Mutating a minibinder against a thioredoxin domain-containing protein

The starting design is a 72-residue helical minibinder: LTEAELAEFRRLFRILVRQGAYLGNLPSEERNAAAREYPPGSVDVEAYYRVMELADKATGEDPYEYYRRRFQ

Its target is a thioredoxin domain-containing protein: MKYLVTAVMLMLFVSCKDSAKENTFKEVDFSQLEHVLNKQDNKTYVVNFWATWCAPCVKELPYFEKLNKDYKDKNVEVILVSLDFPKHFDTKLKTFVKENQLQSQLYALNDMDSNTWIPKVDKDWSGAIPATLIFNSKKRAFYEQPFEYNQLQDTLNQFLN

In silico complex, binder last:
């Protein structure tokens, strides 16, 4: 009887830690992603559209990871949305996420109808990446541009306070 | 591929390479190292999806291997 109670407590602690260590992404279609992009809460969201095949995107990923870590206590959440080709999710994308230890919230967009969903993200978006959407309850802006960290930080600060 | 599709593939492939799209199978370490040295720029997602669709329709191999075999 006493070993059963101990085993249950141990399993609960192990379960709580596993989610913090996973280098995984959630596969979504655009209707699912759209709910994330239109959240009405008290957070500020920094949504970066990228792919493993996009060299300029990969160059700036460390800046978004740093932003997520440094602004954690300011109610900021970084979201990385991969536009990798779906047949590469279990290969190139999964390996990249694990080897680069990406810690931000990750989605892989499985929706090849980009002509339909690109304008729904922002009407002026050409469909080029890297691209970043920043929003909260008060302000929303889209940036079809690469960032250096200080520029990204200055841009985010316009949404805080 | 039709003649028009082949011409479209060739055109888009060359654009994507200039933009910094990886159209082959680079190991993660080489990709990350190359990306750190890459100048600022942007890559066309629709062109990438179209090139991937055309390569799949043709043979299913990655676009770099298809391009090399077909046009070299």
């Amino acid at each position: 009887m006493k070993y059963l109670v101990t085993a249950v407590m141990l399993m609960l602690f192990v379960s709580c830690k596993d989610s913090a260590k996973e280098n995984t992404f959630k596969e979504v279609d655009f209707s699912q992603l759209e709910h994330v992009l239109n959240k009405q809460d008290n957070k500020t969201y920094v949504v970066n559209f990228w792919a493993t095949w996009c060299a300029p995107c990969v160059k700036e990923l460390p800046y978004f990871e740093k932003l997520n870590k440094d602004y954690k206590d300011k109610n900021v959440e970084v979201i990385l949305v991969s536009l990798d080709f779906p047949k590469h999710f279990d290969t190139k994308l999964k390996t990249f996420v694990k080897e680069n230890q990406l810690q931000s919230q990750l989605y892989a967009l499985n929706d090849m109808d980009s002509n339909t969903w690109i304008p729904k993200v922002d009407k002026d978006w050409s469909g080029a990446i890297p691209a970043t959407l920043i929003f909260n309850s008060k302000k929303r802006a889209f940036y079809e541009q690469p960032f250096e960290y200080n520029q990204l930080q200055d841009t985010l600060n316009q949404f805080l306070n | 591929l039709t003649e028009a599709e082949l011409a479209e593939f060739r055109r888009l492939f060359r654009i994507l390479v200039r933009q910094g799209a990886y159209l082959g199978n680079l190991p993660s370490e080489e990709r990350n190292a190359a990306a750190r040295e890459y100048p600022p720029g942007s890559v066309d997602v629709e062109a990438y999806y179209r090139v991937m669709e055309l390569a799949d329709k043709a043979t299913g191999e990655d676009p770099y291997e298809y391009y090399r075999r077909r046009f070299q």

All structures here are predicted, and every outcome is computed from the modeled interface rather than measured.

Binder Gly20, Tyr22, Val43 and Val45 form backbone-to-backbone hydrogen bonds with target Ala55, Trp53, Ile129 and Gly127, respectively. The binder's second helix lies against target Thr52, Ala55 and Val58 and hydrogen-bonds to Glu99 and Asn100. Its third helix covers target Trp53, Leu83, Phe85 and Met112 and makes a salt bridge to Lys87. Each round mutates the binder's best version so far, the incumbent.

Round 1. Judged against the incumbent, serine 28 to histidine with tyrosine 49 to valine confers greatly diminished predicted binding. Ser28, in the second helix, hydrogen-bonds to target Glu99. Tyr49, in the third, hydrogen-bonds to the backbone of target Leu83 and rests against Leu83, Met112 and Ser114. The variant cannot be placed reliably. Valine lacks tyrosine's reach and hydroxyl, but either mutation could be responsible.

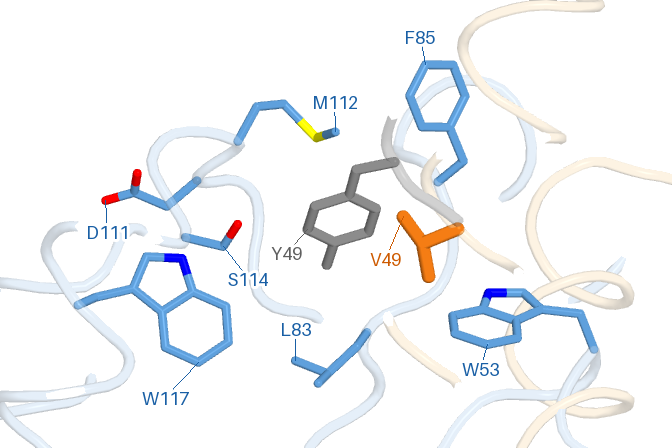
Tyrosine 49 to valine, overlaid on the earlier pose near target Leu83, Met112 and Ser114, with the old side chain gray, the new one orange and target residues blue. These views use one predicted model apiece and draw its polar contacts as dashes; the text goes by what most predictions agree on, which may be fewer bonds.

Round 2. When tyrosine 22 to isoleucine is modeled, the complex is greatly stabilized, and the mutation is kept. Both versions of this loop residue bond to the backbone of target Trp53 and lie against Trp53 and Ala55, so the contacts do not explain the gain. A compact, beta-branched side chain may suit the loop's shape better.

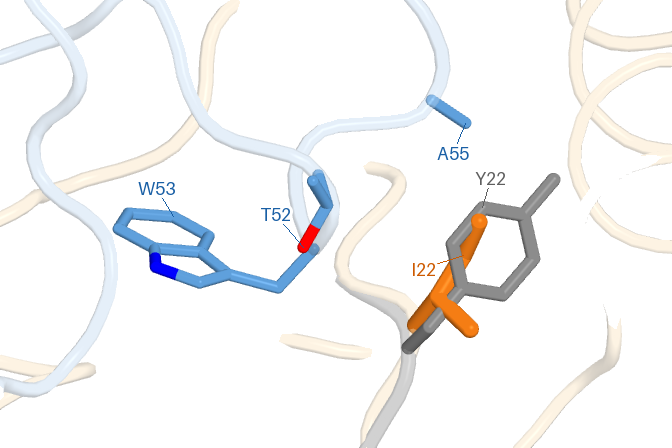
Tyrosine 22 to isoleucine, beside target Thr52, Trp53 and Ala55.

Round 3. A quick pass on valine 43 to alanine suggests it badly hurts predicted binding. From its loop, Val43 nestles among target Trp53, Cys54 and Pro56 while bonding to the Ile129 backbone. With alanine, no dependable binding mode emerges. A lone methyl group is probably too small for this hydrophobic site.

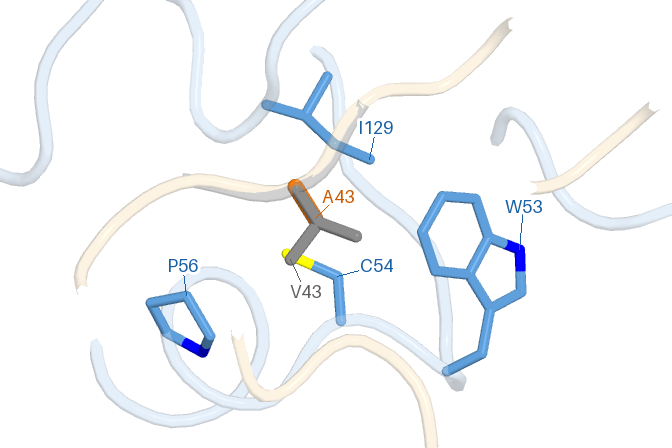
Valine 43 to alanine, among target Trp53, Cys54, Pro56 and Ile129.

Round 4. For asparagine 25 to tryptophan, predicted binding deteriorates sharply relative to the incumbent. Loop residue Asn25 leans on target Lys92, which tryptophan only grazes. Binder Leu23 replaces Ile22 against target Trp53 and Ala55, and binder Arg31 loses its hydrogen bond to target Thr52. The bulky ring appears to rearrange the loop.

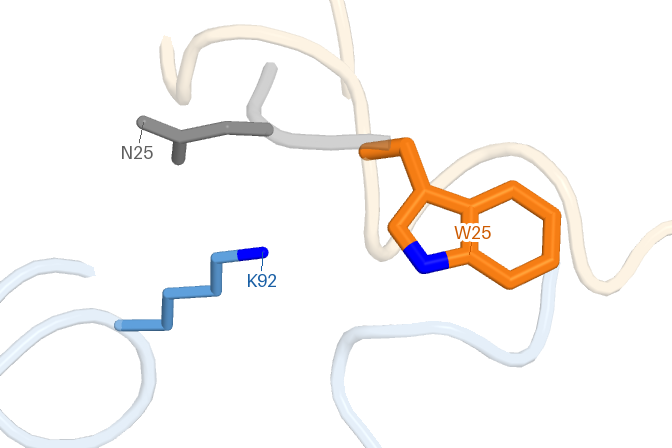
Asparagine 25 to tryptophan, next to target Lys92.

Round 5. Against the incumbent, proline 40 to valine with aspartate 62 to tyrosine confers much weaker predicted binding. Both sit in loops: Pro40 brushes target Pro146, and Asp62 forms a salt bridge with target Lys92. The variant's placement is uncertain. Losing proline's rigidity, aspartate's charge or both could be the cause.

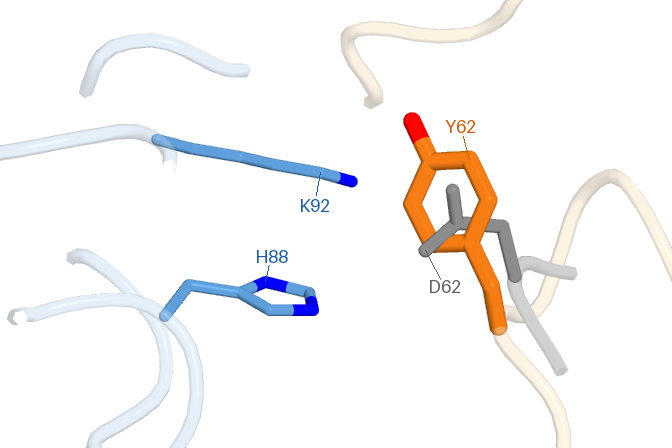
Aspartate 62 to tyrosine, overlaid on the earlier pose near target His88 and Lys92.

Round 6. When aspartate 56 to methionine is modeled, the complex is strongly destabilized. This third-helix position stays against target Lys87 and gains contact with Phe85, but loses its salt bridge, while binder Glu53 loses its packing against Phe85. The added hydrophobic contact apparently cannot replace the charge pair.

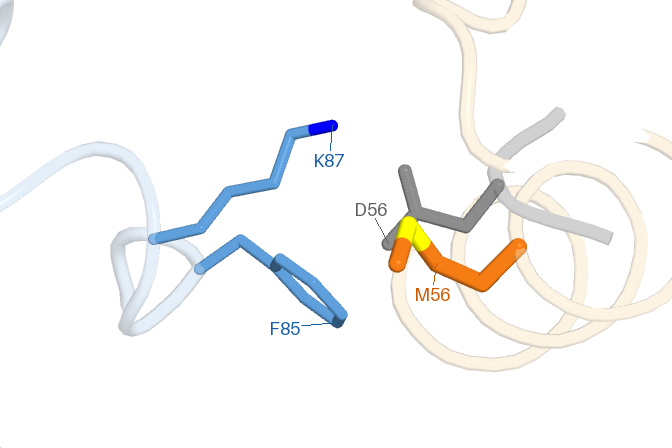
Aspartate 56 to methionine, beside target Phe85 and Lys87.

Round 7. On a quick pass, glutamine 19 to glycine with isoleucine 22 to tyrosine seems to hurt predicted binding severely. Position 19, in the first helix, skims target Pro56 either way, and position 22 keeps its partners. Elsewhere, binder Ser28 and Val43 lose packing against target Glu99 and Cys54, respectively, and binder Tyr38 loses a backbone hydrogen bond to target Lys59. Undoing round 2 plausibly contributes, and glycine may loosen the helix.

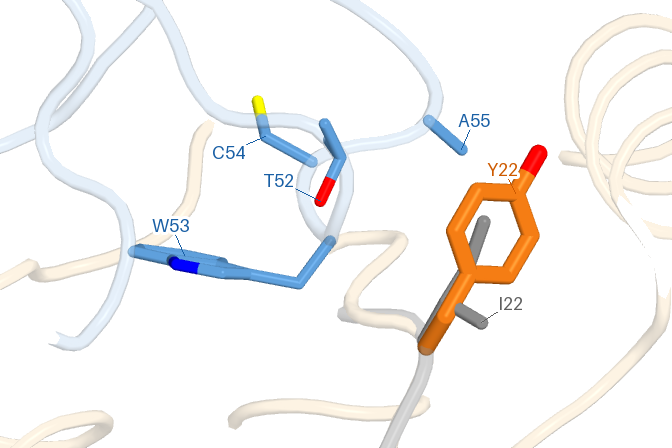
Isoleucine 22 to tyrosine, beside target Thr52, Trp53, Cys54 and Ala55.

Round 8. For tyrosine 48 to phenylalanine, predicted binding falls far below the incumbent's. Tyr48, in the third helix, lies against target Trp53, and the variant yields no trustworthy pose. Only a hydroxyl is removed, and it makes no evident hydrogen bond to the target, so the loss is unexplained.

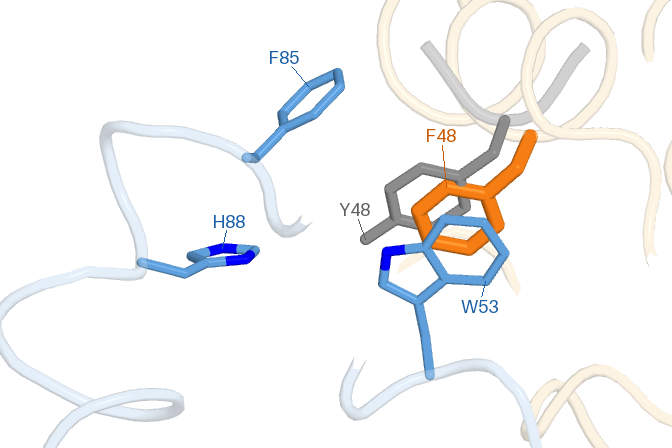
Tyrosine 48 to phenylalanine, near target Trp53, Phe85 and His88.

Round 9. Judged against the incumbent, arginine 31 to alanine confers greatly diminished predicted binding. From the second helix, Arg31 hydrogen-bonds to the backbone of target Thr52 and lies along Thr52 and Phe96. Alanine makes no consistent contact. Arginine's reach and hydrogen bond seem to outweigh any repulsion from nearby target Lys92.

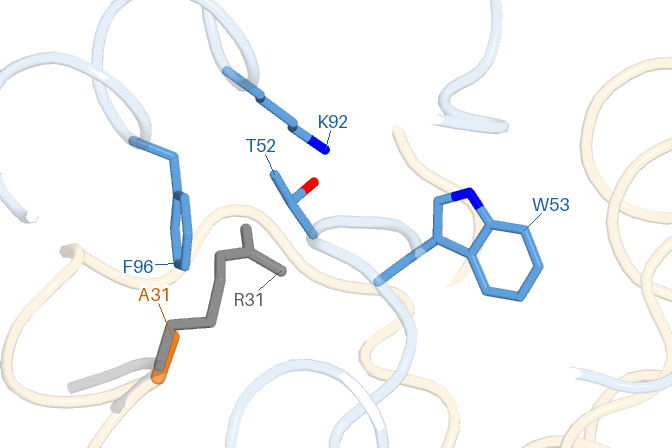
Arginine 31 to alanine, near target Thr52, Lys92 and Phe96.

Round 10. When tyrosine 48 to lysine and tyrosine 49 to arginine are modeled together, the complex is heavily destabilized. The tyrosines cover target Trp53, Leu83 and Met112, whereas the variant finds no convincing position. Adjacent positive charges probably suit this nonpolar surface poorly, though their separate effects are unknown.

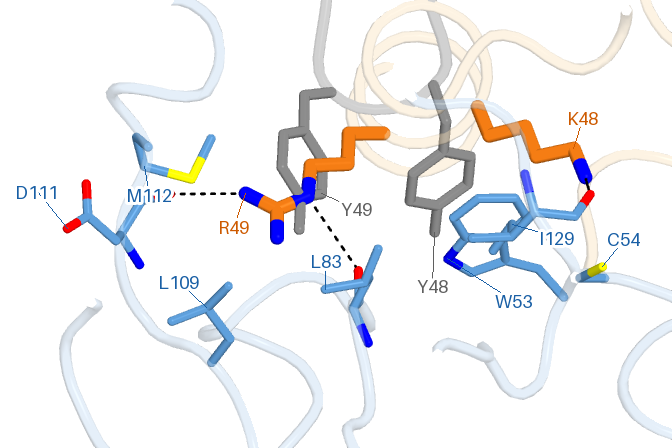
Tyrosine 48 to lysine and tyrosine 49 to arginine, near target Trp53, Leu83 and Met112.

Round 11. A quick pass on tyrosine 38 to threonine suggests it helps predicted binding, and it joins Ile22 in the incumbent. This loop position keeps its contact with target Ala55 and its backbone hydrogen bond to Lys59, and now also meets Pro56. Binder Glu46 gains a hydrogen bond to target Asn115. The smaller side chain may let the loop settle more snugly.

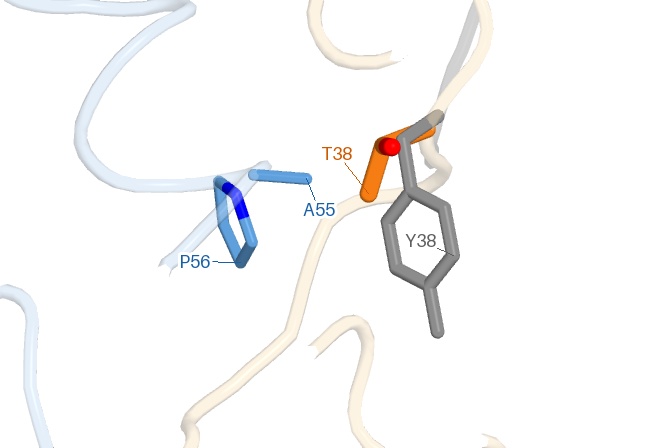
Tyrosine 38 to threonine, beside target Ala55 and Pro56.

Round 12. For glutamate 53 to serine, predicted binding persists essentially unchanged, and the incumbent stays. Either side chain at this third-helix position only grazes target Phe85, which probably explains the indifference.

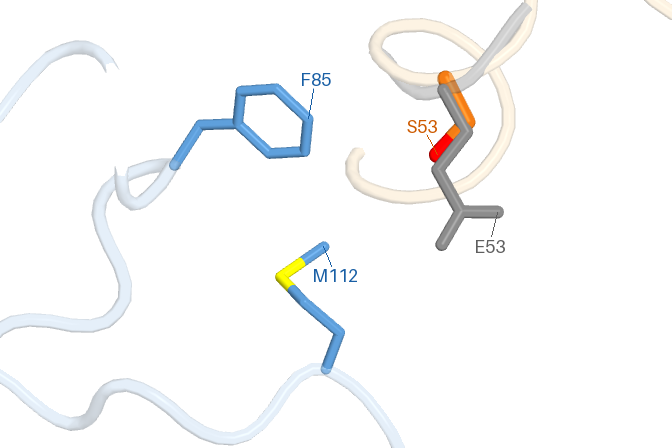
Glutamate 53 to serine, near target Phe85 and Met112.

Round 13. Against the incumbent, asparagine 25 to threonine with valine 43 to serine confers far weaker predicted binding. Thr25 lets go of target Lys92. Ser43 keeps target Trp53 and the Ile129 backbone bond but loses Cys54 and Pro56, and binder Glu46 no longer hydrogen-bonds to target Asn115. As in round 3, position 43 may be underfilled, though Thr25 could share the blame.

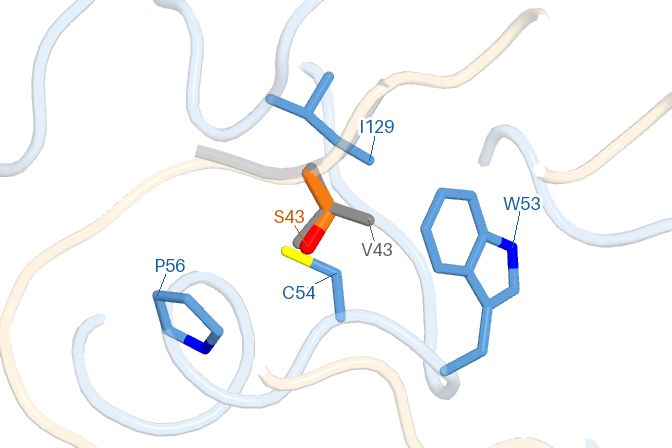
Valine 43 to serine, among target Trp53, Cys54, Pro56 and Ile129.

Round 14. When serine 42 to threonine and tyrosine 48 to alanine are modeled together, the complex is stabilized, and both are carried forward. Loop residue Ser42 only skims target Ala128 and Ile129, while threonine, with its extra methyl, sits against both. Ala48 retains target Trp53 and adds Phe85, and binder Met52 gains target Lys87 and His88. The third helix may seat closer, but neither mutation can be credited alone.

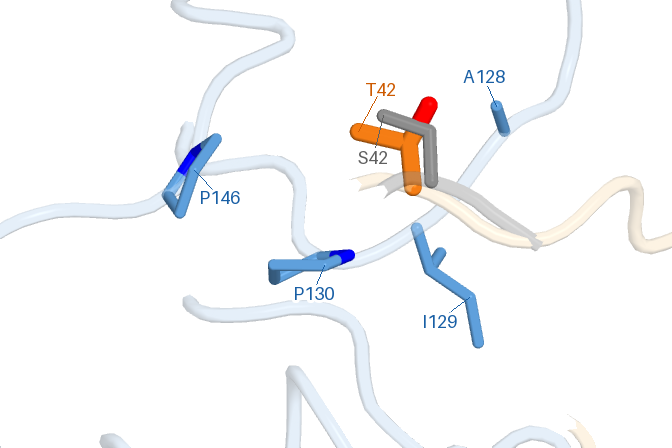
Serine 42 to threonine, beside target Ala128, Ile129, Pro130 and Pro146.

Round 15. On a quick pass, glycine 20 to serine with aspartate 62 to glycine seems very harmful to predicted binding. Loop residue Gly20 bonds to the backbone of target Ala55, and Asp62 pairs with target Lys92. The variant has no reliable placement. Serine may strain the loop, and, as in round 5, position 62 loses its charge.

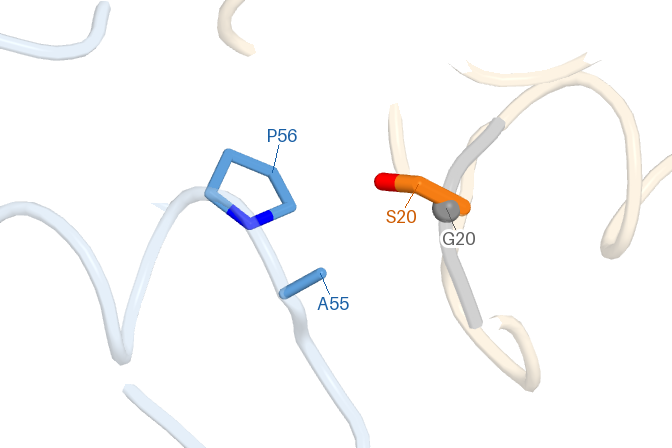
Glycine 20 to serine, beside target Ala55 and Pro56.

Round 16. For glutamine 19 to serine with isoleucine 22 to threonine, predicted binding stays about level with the incumbent, which is retained. Ser19 still brushes target Pro56. Thr22 keeps the backbone bond but loses packing against target Trp53 and Ala55. Binder Ser28 and Thr38 gain packing against target Phe96 and Lys59, while binder Ala35, Thr42 and Met52 lose it against target Ala55, Ala128 and Lys87, respectively. These shifts may roughly cancel.

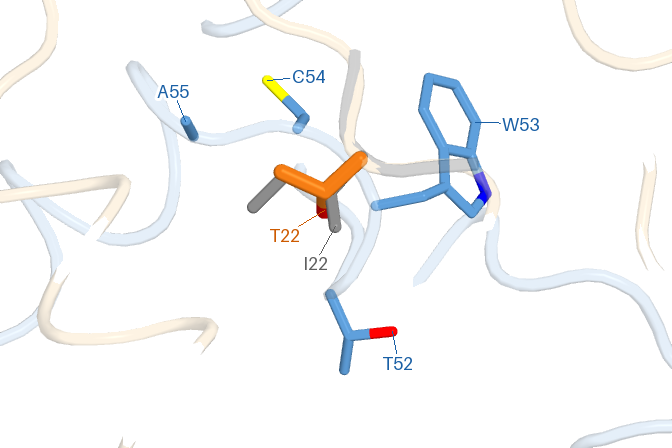
Isoleucine 22 to threonine, beside target Thr52, Trp53, Cys54 and Ala55.

Round 17. Judged against the incumbent, valine 43 to isoleucine confers no appreciable change in predicted binding, so valine stays. Isoleucine preserves the contacts with target Trp53, Cys54, Pro56 and Ile129, although binder Met52 slips off target Lys87. The site seems to accept an extra carbon without rewarding it.

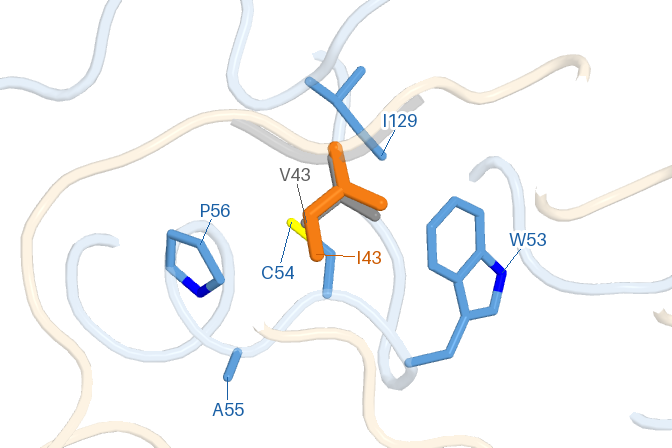
Valine 43 to isoleucine, among target Trp53, Cys54, Pro56 and Ile129.

The best design comes from round 14, carries Ile22, Thr38, Thr42 and Ala48, and is predicted to bind far better than the start: LTEAELAEFRRLFRILVRQGAILGNLPSEERNAAARETPPGTVDVEAAYRVMELADKATGEDPYEYYRRRFQ

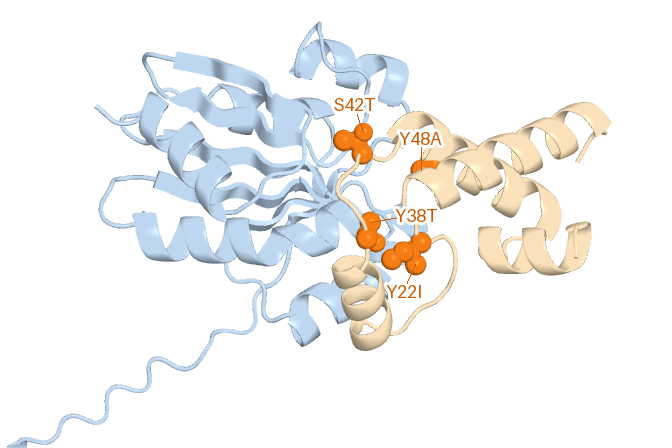
The final complex, with the target pale blue, the binder pale orange and the side chains that differ from the start as orange spheres.

The predictions favor a binder that surrounds target Trp53 through Pro56 with compact side chains while keeping backbone hydrogen bonds from binder positions 20, 22, 43 and 45. Position 43 wants valine or isoleucine. Isoleucine at 22 and threonine at 38 each outperform tyrosine, and Thr42 with Ala48 is favored as a pair. Around this core, the models favor Arg31 reaching the backbone of target Thr52 and Asp56 pairing with target Lys87. Binder Gly20, Ser28, Tyr49 and Asp62 also look worth keeping, though that evidence comes only from double mutations.

The predictions disfavor shrinking binder position 43, placing tryptophan at 25, removing the salt bridges to the target's lysines, and putting positive charges at both 48 and 49. Even a conservative swap needs checking, as phenylalanine at 48 shows.